# Mutations in a nanobody designed against a DUF2087 domain-containing protein

Target, a DUF2087 domain-containing protein from Actinomycetota: MDGLRGFVSDGRLLRLPARQSKRRVVLAHLALSFEPGRRFPEKEVDVVLRAWCAGGETDHVAVRRHLVDEGLLSRADGVYWRSGGWVDVLG

Starting nanobody (VHH), numbered sequentially along the chain: EVQLVESGGGQVETGGSLRLSCQASGSISRLTAMAWFRQRPGKEREFVATILRDGNDITYGSSVKGRFTISRDNAKSTVYLQMNSLKPEDTAVYYCYAQRGPSPSWGQGTQVTVSS

Structure prediction before any mutation:
């Protein structure tokens, strides 16, 4: 919760932290939008990330790159999947 | 949790038109995006169209651009997909999607069948 203050508000990413440790916390929060075990074409990833980034300081393409670089999403051949997340099993 | 109910699917001939509706439970003002996806027989679910909360940020999949139009009516808590110039390749189950932060919601889908 405190790691998101100043960066995330009301479903929007206001800005990405410059410090890597804080940035990873914020990116991990955004990664929750991607259900583990599901495959996402790049355009679907961009739908999610454009909604997060709208009105904020950070471009959604940059966020997508960070999610992959930080190992929170994996990709191959234009398809993405969550590598560092978890799934609620029988909620 | 937002519940989404699609309607307007059915069978139509090639070249025809259909209008899909997706009504959300409660106000859509808190949703950051609403979108349509589809799943064609034997294929992965694919993006069709999205409209962001700001209303002017609209994106279409390349296979539907110019033929489909997404719109929303906040007073009715509803998003629409106007589908014109339909082709057999548009045959699919169409799903409504809503996003509120990290909490996605999906409708159960409505079948669209385009006959030759």
């Amino acid at each position: 919760m405190d790691g998101l203050r100043g960066f995330v508000s009301d479903g929007r990413l206001l800005r990405l932290p410059a410090r890597q440790s804080k940035r990873r916390v914020v990116l991990a929060h955004l990664a929750l939008s991607f259900e583990p075990g599901r495959r996402f074409p790049e355009k679907e990833v961009d739908v999610v990330l454009r909604a997060w980034c709208a009105g904020g300081e950070t471009d959604h393409v940059a966020v997508r790159r960070h999610l992959v670089d930080e190992g929170l999403l994996s990709r191959a051949d234009g398809v993405y999947w969550r590598s560092g997340g978890w799934v609620d099993v029988l909620g | 949790e937002v519940q989404l109910v699609e309607s307007g699917g059915g069978q139509v001939e090639t070249g025809g038109s259909l209008r899909l509706s997706c009504q959300a439970s409660g106000s859509i003002s808190r949703l950051t995006a609403m979108a349509w996806f589809r799943q064609r027989p034997g294929k992965e679910r694919e993006f069709v169209a999205t409209i962001l909360r700001d209303g002017n940020d609209i994106t279409y999949g390349s296979s539907v651009k110019g033929r489909f139009t997404i719109s929303r009516d906040n007073a009715k808590s509803t998003v629409y997909l106007q589908m014109n110039s339909l082709k057999p390749e548009d045959t699919a189950v169409y799903y409504c999607y809503a996003q509120r932060g990290p909490s996605p919601s999906w409708g159960q889908g409505t079948q669209v069948t385009v006959s030759s």

All structures and binding changes are computational predictions, unconfirmed by measurement.

## 1. T32->N + Q99->Y

Against the target, the T32->N + Q99->Y form is predicted to perform better than the starting design, which has no reliable pose. In CDR3, Y99 hydrogen-bonds to target S33 and W52 and rests against S33 and V48. In CDR1, N32 grazes target D10, G11 and A51. The mutations arrive together, so neither earns separate credit. This candidate becomes the parent sequence, the best design so far.

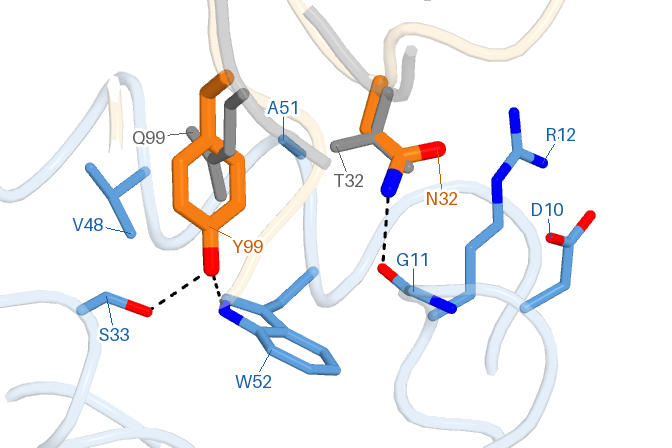
T32->N + Q99->Y near target D10, G11, R12, S33, V48, A51 and W52, with old side chains gray, new ones orange and target residues blue. The close-ups each come from a single predicted structure, whose polar contacts are dashed; the text counts only contacts that most of the models share.

## 2. Y97->K

Variant Y97->K behaves as a compromised binder in the prediction. Y97 of CDR3 lies against target E44 and V47, whereas the lysine candidate has no dependable pose. Although lysine could in principle pair with E44, the broad aromatic ring probably covers this helix surface better. Y97 stays.

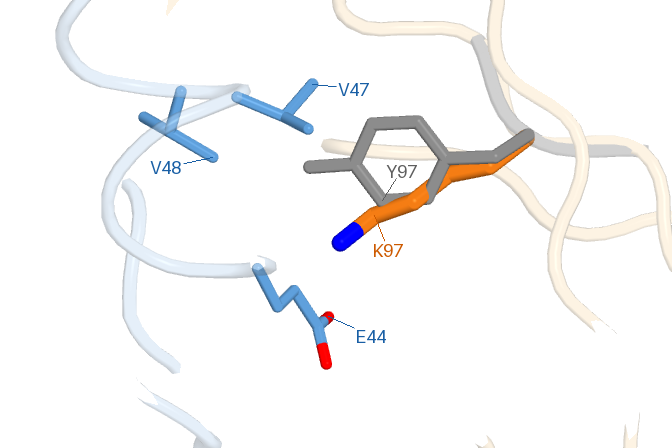
Y97->K, overlaid on the parent's pose, beside target E44, V47 and V48.

## 3. R53->K + Y99->E

R53->K + Y99->E appears to impair predicted binding severely. In the parent, R53 of CDR2 forms a salt bridge with target D10 and a hydrogen bond to its backbone, while Y99 engages target S33, V48 and W52. The candidate cannot be placed reliably and is dropped. Lysine offers fewer hydrogen-bond donors, and glutamate brings charge to a largely nonpolar patch, so either could be responsible.

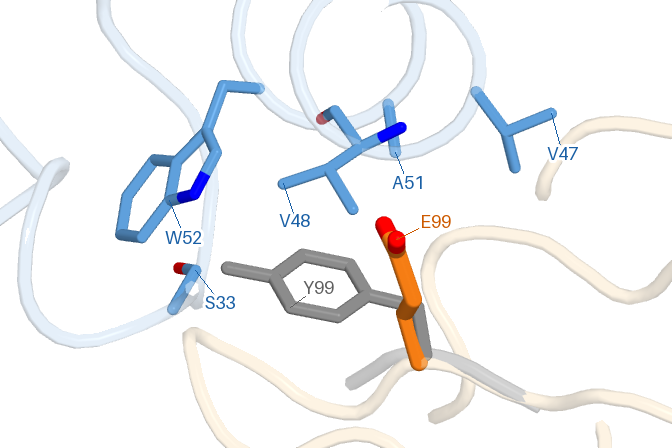
Y99->E, overlaid on the parent's pose, with target S33, V47, V48, A51 and W52.

## 4. R53->T

As long as R53->T is included, the binder is expected to underperform the parent sequence. Threonine is short and neutral, so it cannot reproduce the salt bridge to target D10, and the pose becomes uncertain. Removing the nearby like charge to target R12 evidently does not compensate. R53 is retained.

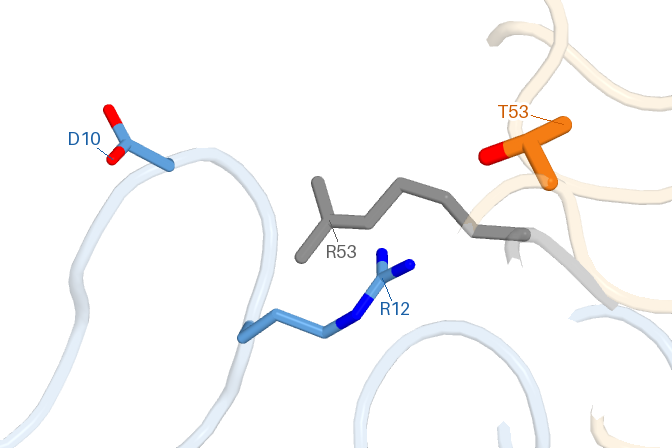
R53->T near target D10 and R12.

## 5. R53->W

Checked in silico, R53->W looks like a downgrade. Tryptophan supplies bulk without charge, and again no trustworthy pose emerges. Since both a small and a large neutral residue fare worse, arginine's pairing with target D10 probably matters more than its size. The parent is unchanged.

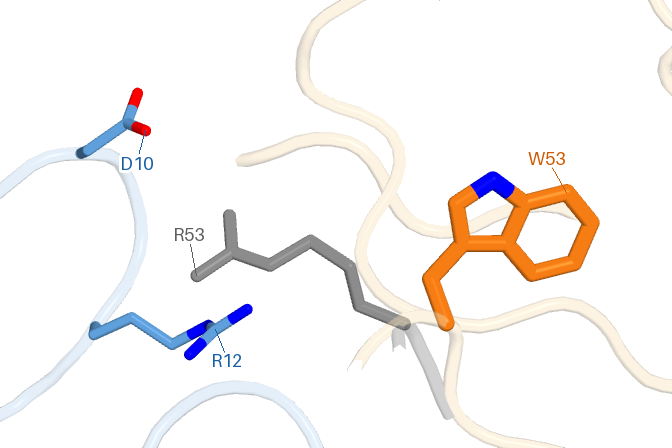
R53->W near target D10 and R12.

## 6. P102->L

With P102->L in place, the modelled binder plausibly binds the target better. Both residues at this CDR3 position only brush target L32 and S33, and binder T50 loses its close contact with target V47, so the contacts do not explain the gain. Leucine may give the loop more freedom or more nonpolar reach. L102 is carried forward.

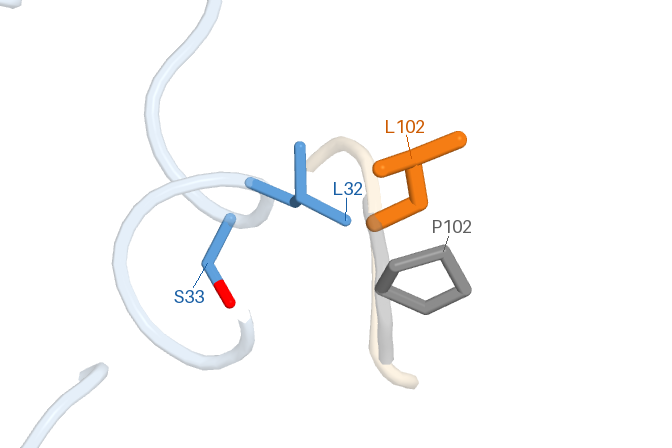
P102->L beside target L32 and S33.

## 7. L52->P + G101->S

Against the target, the L52->P + G101->S form is predicted to perform far worse than the parent sequence. L52 of CDR2 sits against target R50 and A51, and G101 of CDR3 skims target S33. The candidate has no reliable pose and is discarded. Proline may distort CDR2, but its effect cannot be separated from that of serine.

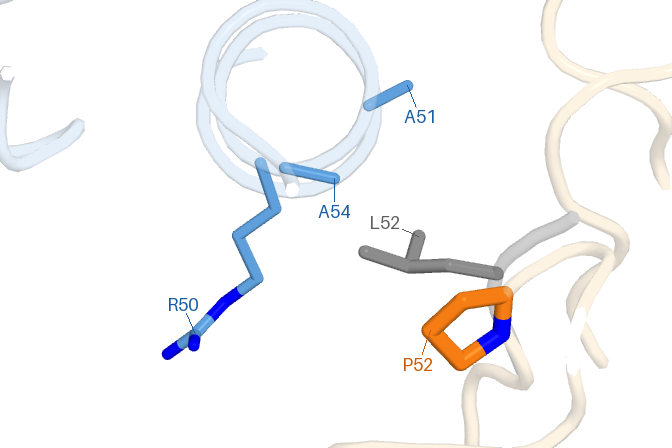
L52->P, overlaid on the parent's pose, near target R50, A51 and A54.

## 8. L52->M + R53->K

Variant L52->M + R53->K behaves as a badly compromised binder in the model. These CDR2 neighbors normally hold target R50 and A51 through L52, and target D10 through R53. Both substitutions are conservative, yet the pose becomes uncertain. R53->K is common to this candidate and candidate 3, which casts suspicion on lysine without isolating it. Neither mutation is kept.

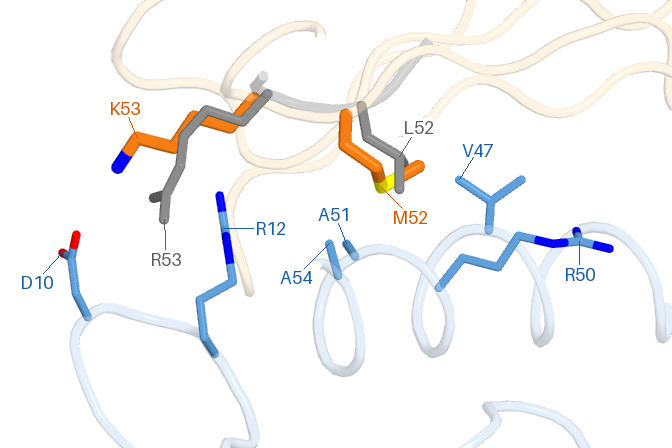
L52->M + R53->K with target D10, R12, V47, R50, A51 and A54.

## 9. G101->H

G101->H appears to have essentially no effect on predicted binding. Glycine's glancing contact with target S33 gives way to equally light contacts with target G11 and W52, while binder A35 settles against target V47. The position seems to have room for a ring without profiting from it. G101 remains.

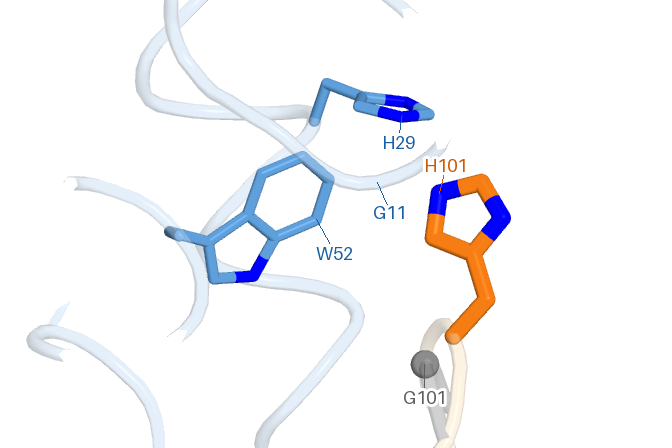
G101->H near target G11, H29 and W52.

## 10. T50->M

As long as T50->M is included, the binder is predicted to underperform the parent sequence. T50 of CDR2 only grazes target V47, whereas methionine presses against both V47 and R50 of the target. The added contact does not account for the decline, and threonine stays.

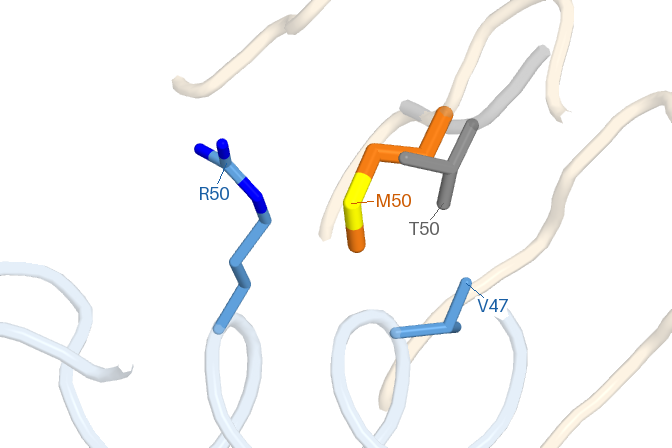
T50->M beside target V47 and R50.

## 11. Y99->M + P104->K

Checked in silico, Y99->M + P104->K looks like an upgrade. M99 keeps contact with target V48 and A51 but gives up tyrosine's hydrogen bonds to S33 and W52. P104, at the end of CDR3, only skirts target R38 and E44, whereas K104 hydrogen-bonds to the target S33 backbone and forms a salt bridge with target E35.

Elsewhere, binder R100 gains a salt bridge to target D10, binder L102 meets target H29, and binder T50 regains target V47. Binder R53 loses its hydrogen bond to the D10 backbone, and Y97 lets go of target E44. The new charge pairs may outweigh these losses, though neither mutation is isolated. Both enter the parent sequence.

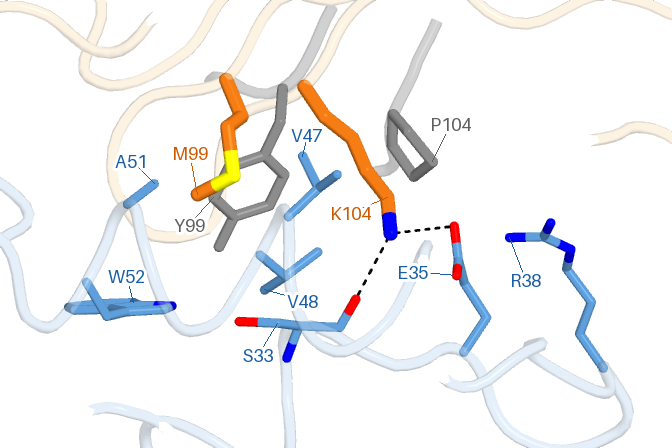
Y99->M + P104->K with target S33, E35, R38, V47, V48, A51 and W52.

## 12. A35->P + L52->I

With A35->P + L52->I in place, the binder is expected to bind much worse. P35 of CDR1 sits closer to target V47 than alanine does, while I52 keeps target R50 but loses A51. Binder Y97 also loses target V47, although binder N32 and Y60 gain hydrogen bonds to target A51 and K43, respectively. These exchanges hardly explain so large a drop, and proline may strain the binder's strand. The pair is dropped.

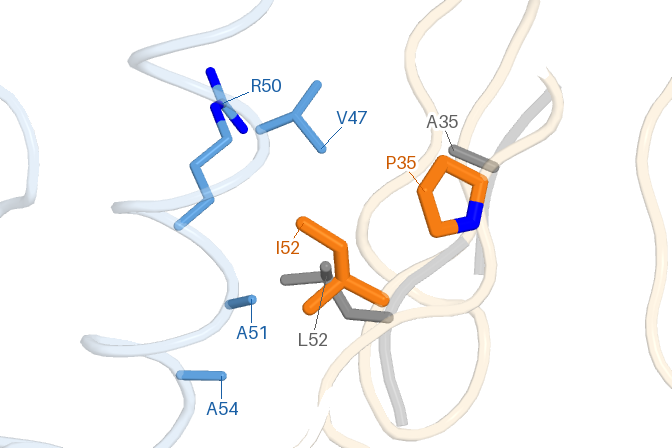
A35->P + L52->I near target V47, R50, A51 and A54.

## 13. L102->P

Against the target, the L102->P form is predicted to perform worse than the parent sequence. L102 now nestles among target H29, L32, S33 and W52, and proline keeps all but S33. Binder Y97 loses target V47, while binder N32 and M99 gain target G11 and W52, respectively. As in candidate 6, leucine is preferred, perhaps for its reach or its freer backbone, and it stays.

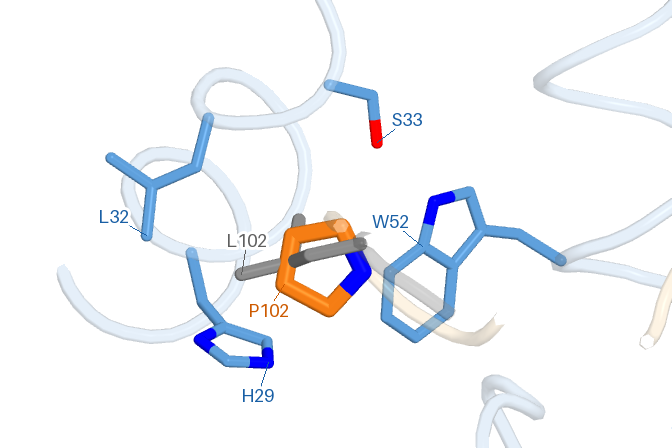
L102->P among target H29, L32, S33 and W52.

## 14. M99->Q

Variant M99->Q behaves as an improved binder in the prediction. Glutamine preserves methionine's contacts with target V48 and A51, and its amide adds a hydrogen bond to the V48 backbone, a likely source of the gain. Binder N32 and A33 close in on target A51, while binder L52 loses A51 and T50 loses target V47. The starting design also has Q99, so its value apparently depends on the surrounding mutations. This candidate becomes the parent sequence.

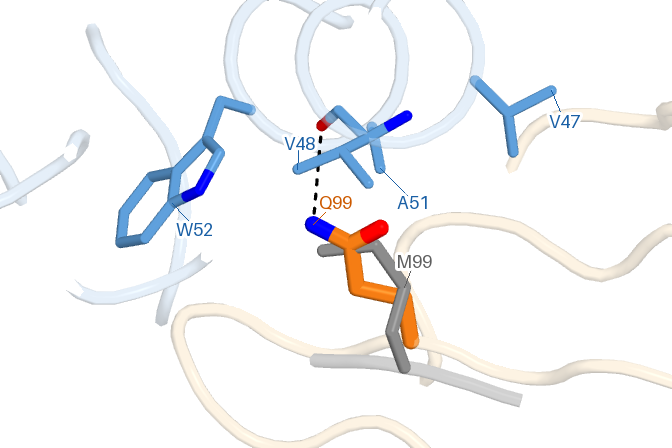
M99->Q with target V47, V48, A51 and W52.

## 15. L52->Y + Q99->L

L52->Y + Q99->L appears to impair predicted binding. Y52 adds target A51 to the existing R50 contact. L99 lies against target V47 and V48 but loses A51 and cannot make glutamine's hydrogen bond. Binder A33 also loses target A51, and in the framework F37 loses target V47 and R45 its salt bridge to target E44. The missing polar contacts may matter, but the blame cannot be divided between the mutations. Neither is kept.

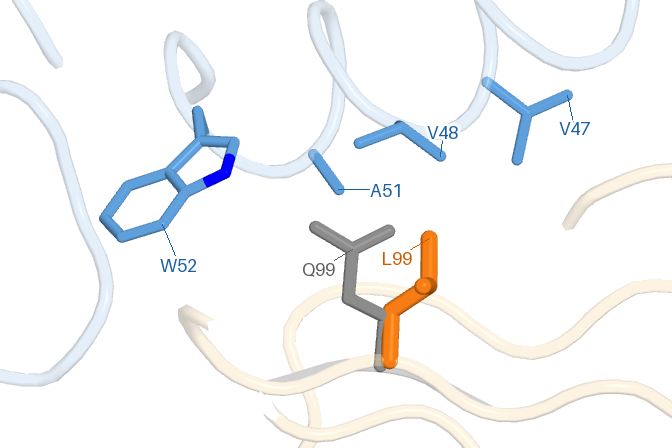
Q99->L with target V47, V48, A51 and W52.

## 16. L31->F + T50->M

As long as L31->F + T50->M is included, the binder is expected to track the parent sequence closely. Position 31 of CDR1 makes no persistent target contact with either side chain. M50 lies firmly against target V47, R50 and A51, where threonine only brushes the first two, but framework F47 loses target K43. Candidate 10 has a different parent, so F31 cannot be credited with a rescue. The parent stands.

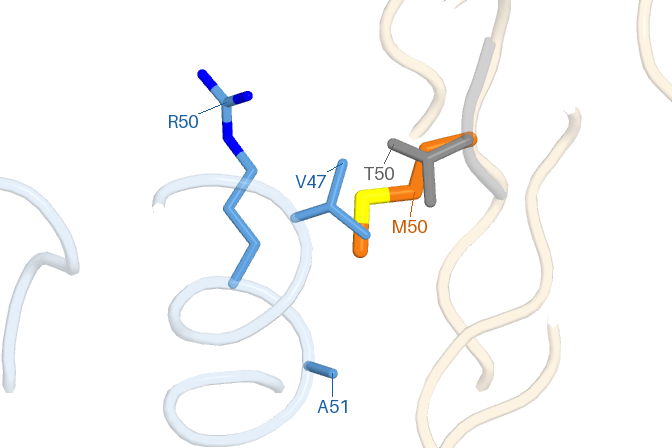
T50->M beside target V47, R50 and A51.

## 17. N32->L

Checked in silico, N32->L looks like a downgrade. N32 rests against target A51, whereas leucine lies against target R12 instead. Asparagine probably fits better between the target's helix and its charged loop, and it is retained.

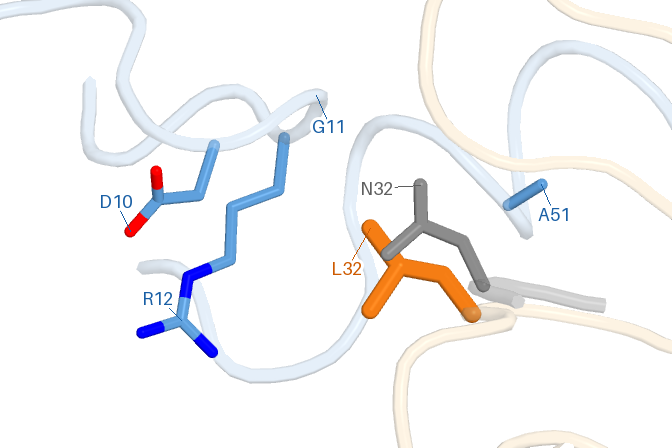
N32->L near target D10, G11, R12 and A51.

## Final design and what the predictions favor

Candidate 14 is the overall best. It carries T32->N + P102->L + P104->K, has a confidently modelled interface and is predicted to bind far better than the starting design.

Final sequence: EVQLVESGGGQVETGGSLRLSCQASGSISRLNAMAWFRQRPGKEREFVATILRDGNDITYGSSVKGRFTISRDNAKSTVYLQMNSLKPEDTAVYYCYAQRGLSKSWGQGTQVTVSS

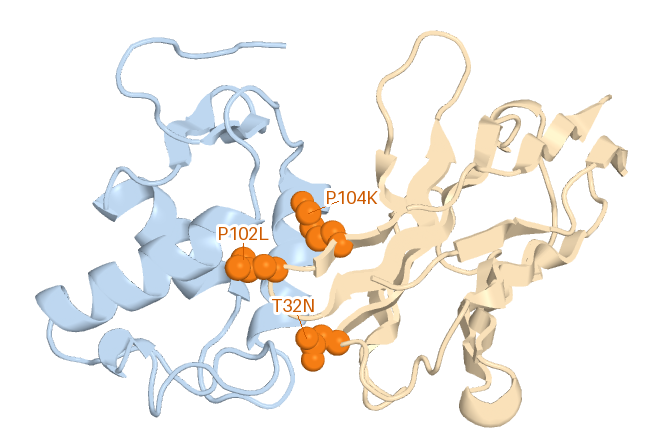
The final complex, with the target pale blue, the binder pale orange and side chains that differ from the start as orange spheres.

The predictions favor broad coverage of the target helix running from K43 to W52. The binder's aromatic F37, F47 and Y97 surround target V47, its compact N32 and A33 meet target A51, and L52 lies along target R50. Binder position 99 does best with glutamine in the final context, combining close contact with a backbone hydrogen bond. At binder position 102, leucine is favored against target H29, L32, S33 and W52.

Complementary charges flank this core. Binder R53 and R100 pair with target D10, R45 with target E44, and D57 with target R50, which binder T59 also hydrogen-bonds. Binder K104 holds the target S33 backbone, although its salt bridge to E35 is absent from the final model.

The predictions disfavor threonine or tryptophan at binder position 53, lysine at 97, leucine at 32 and proline at 102. K53, E99, L99, P35 and all replacements of L52 occur only in losing pairs, so they warrant caution without individual blame. Extra bulk at binder positions 50 and 101 brings no predicted gain, even where it adds contact.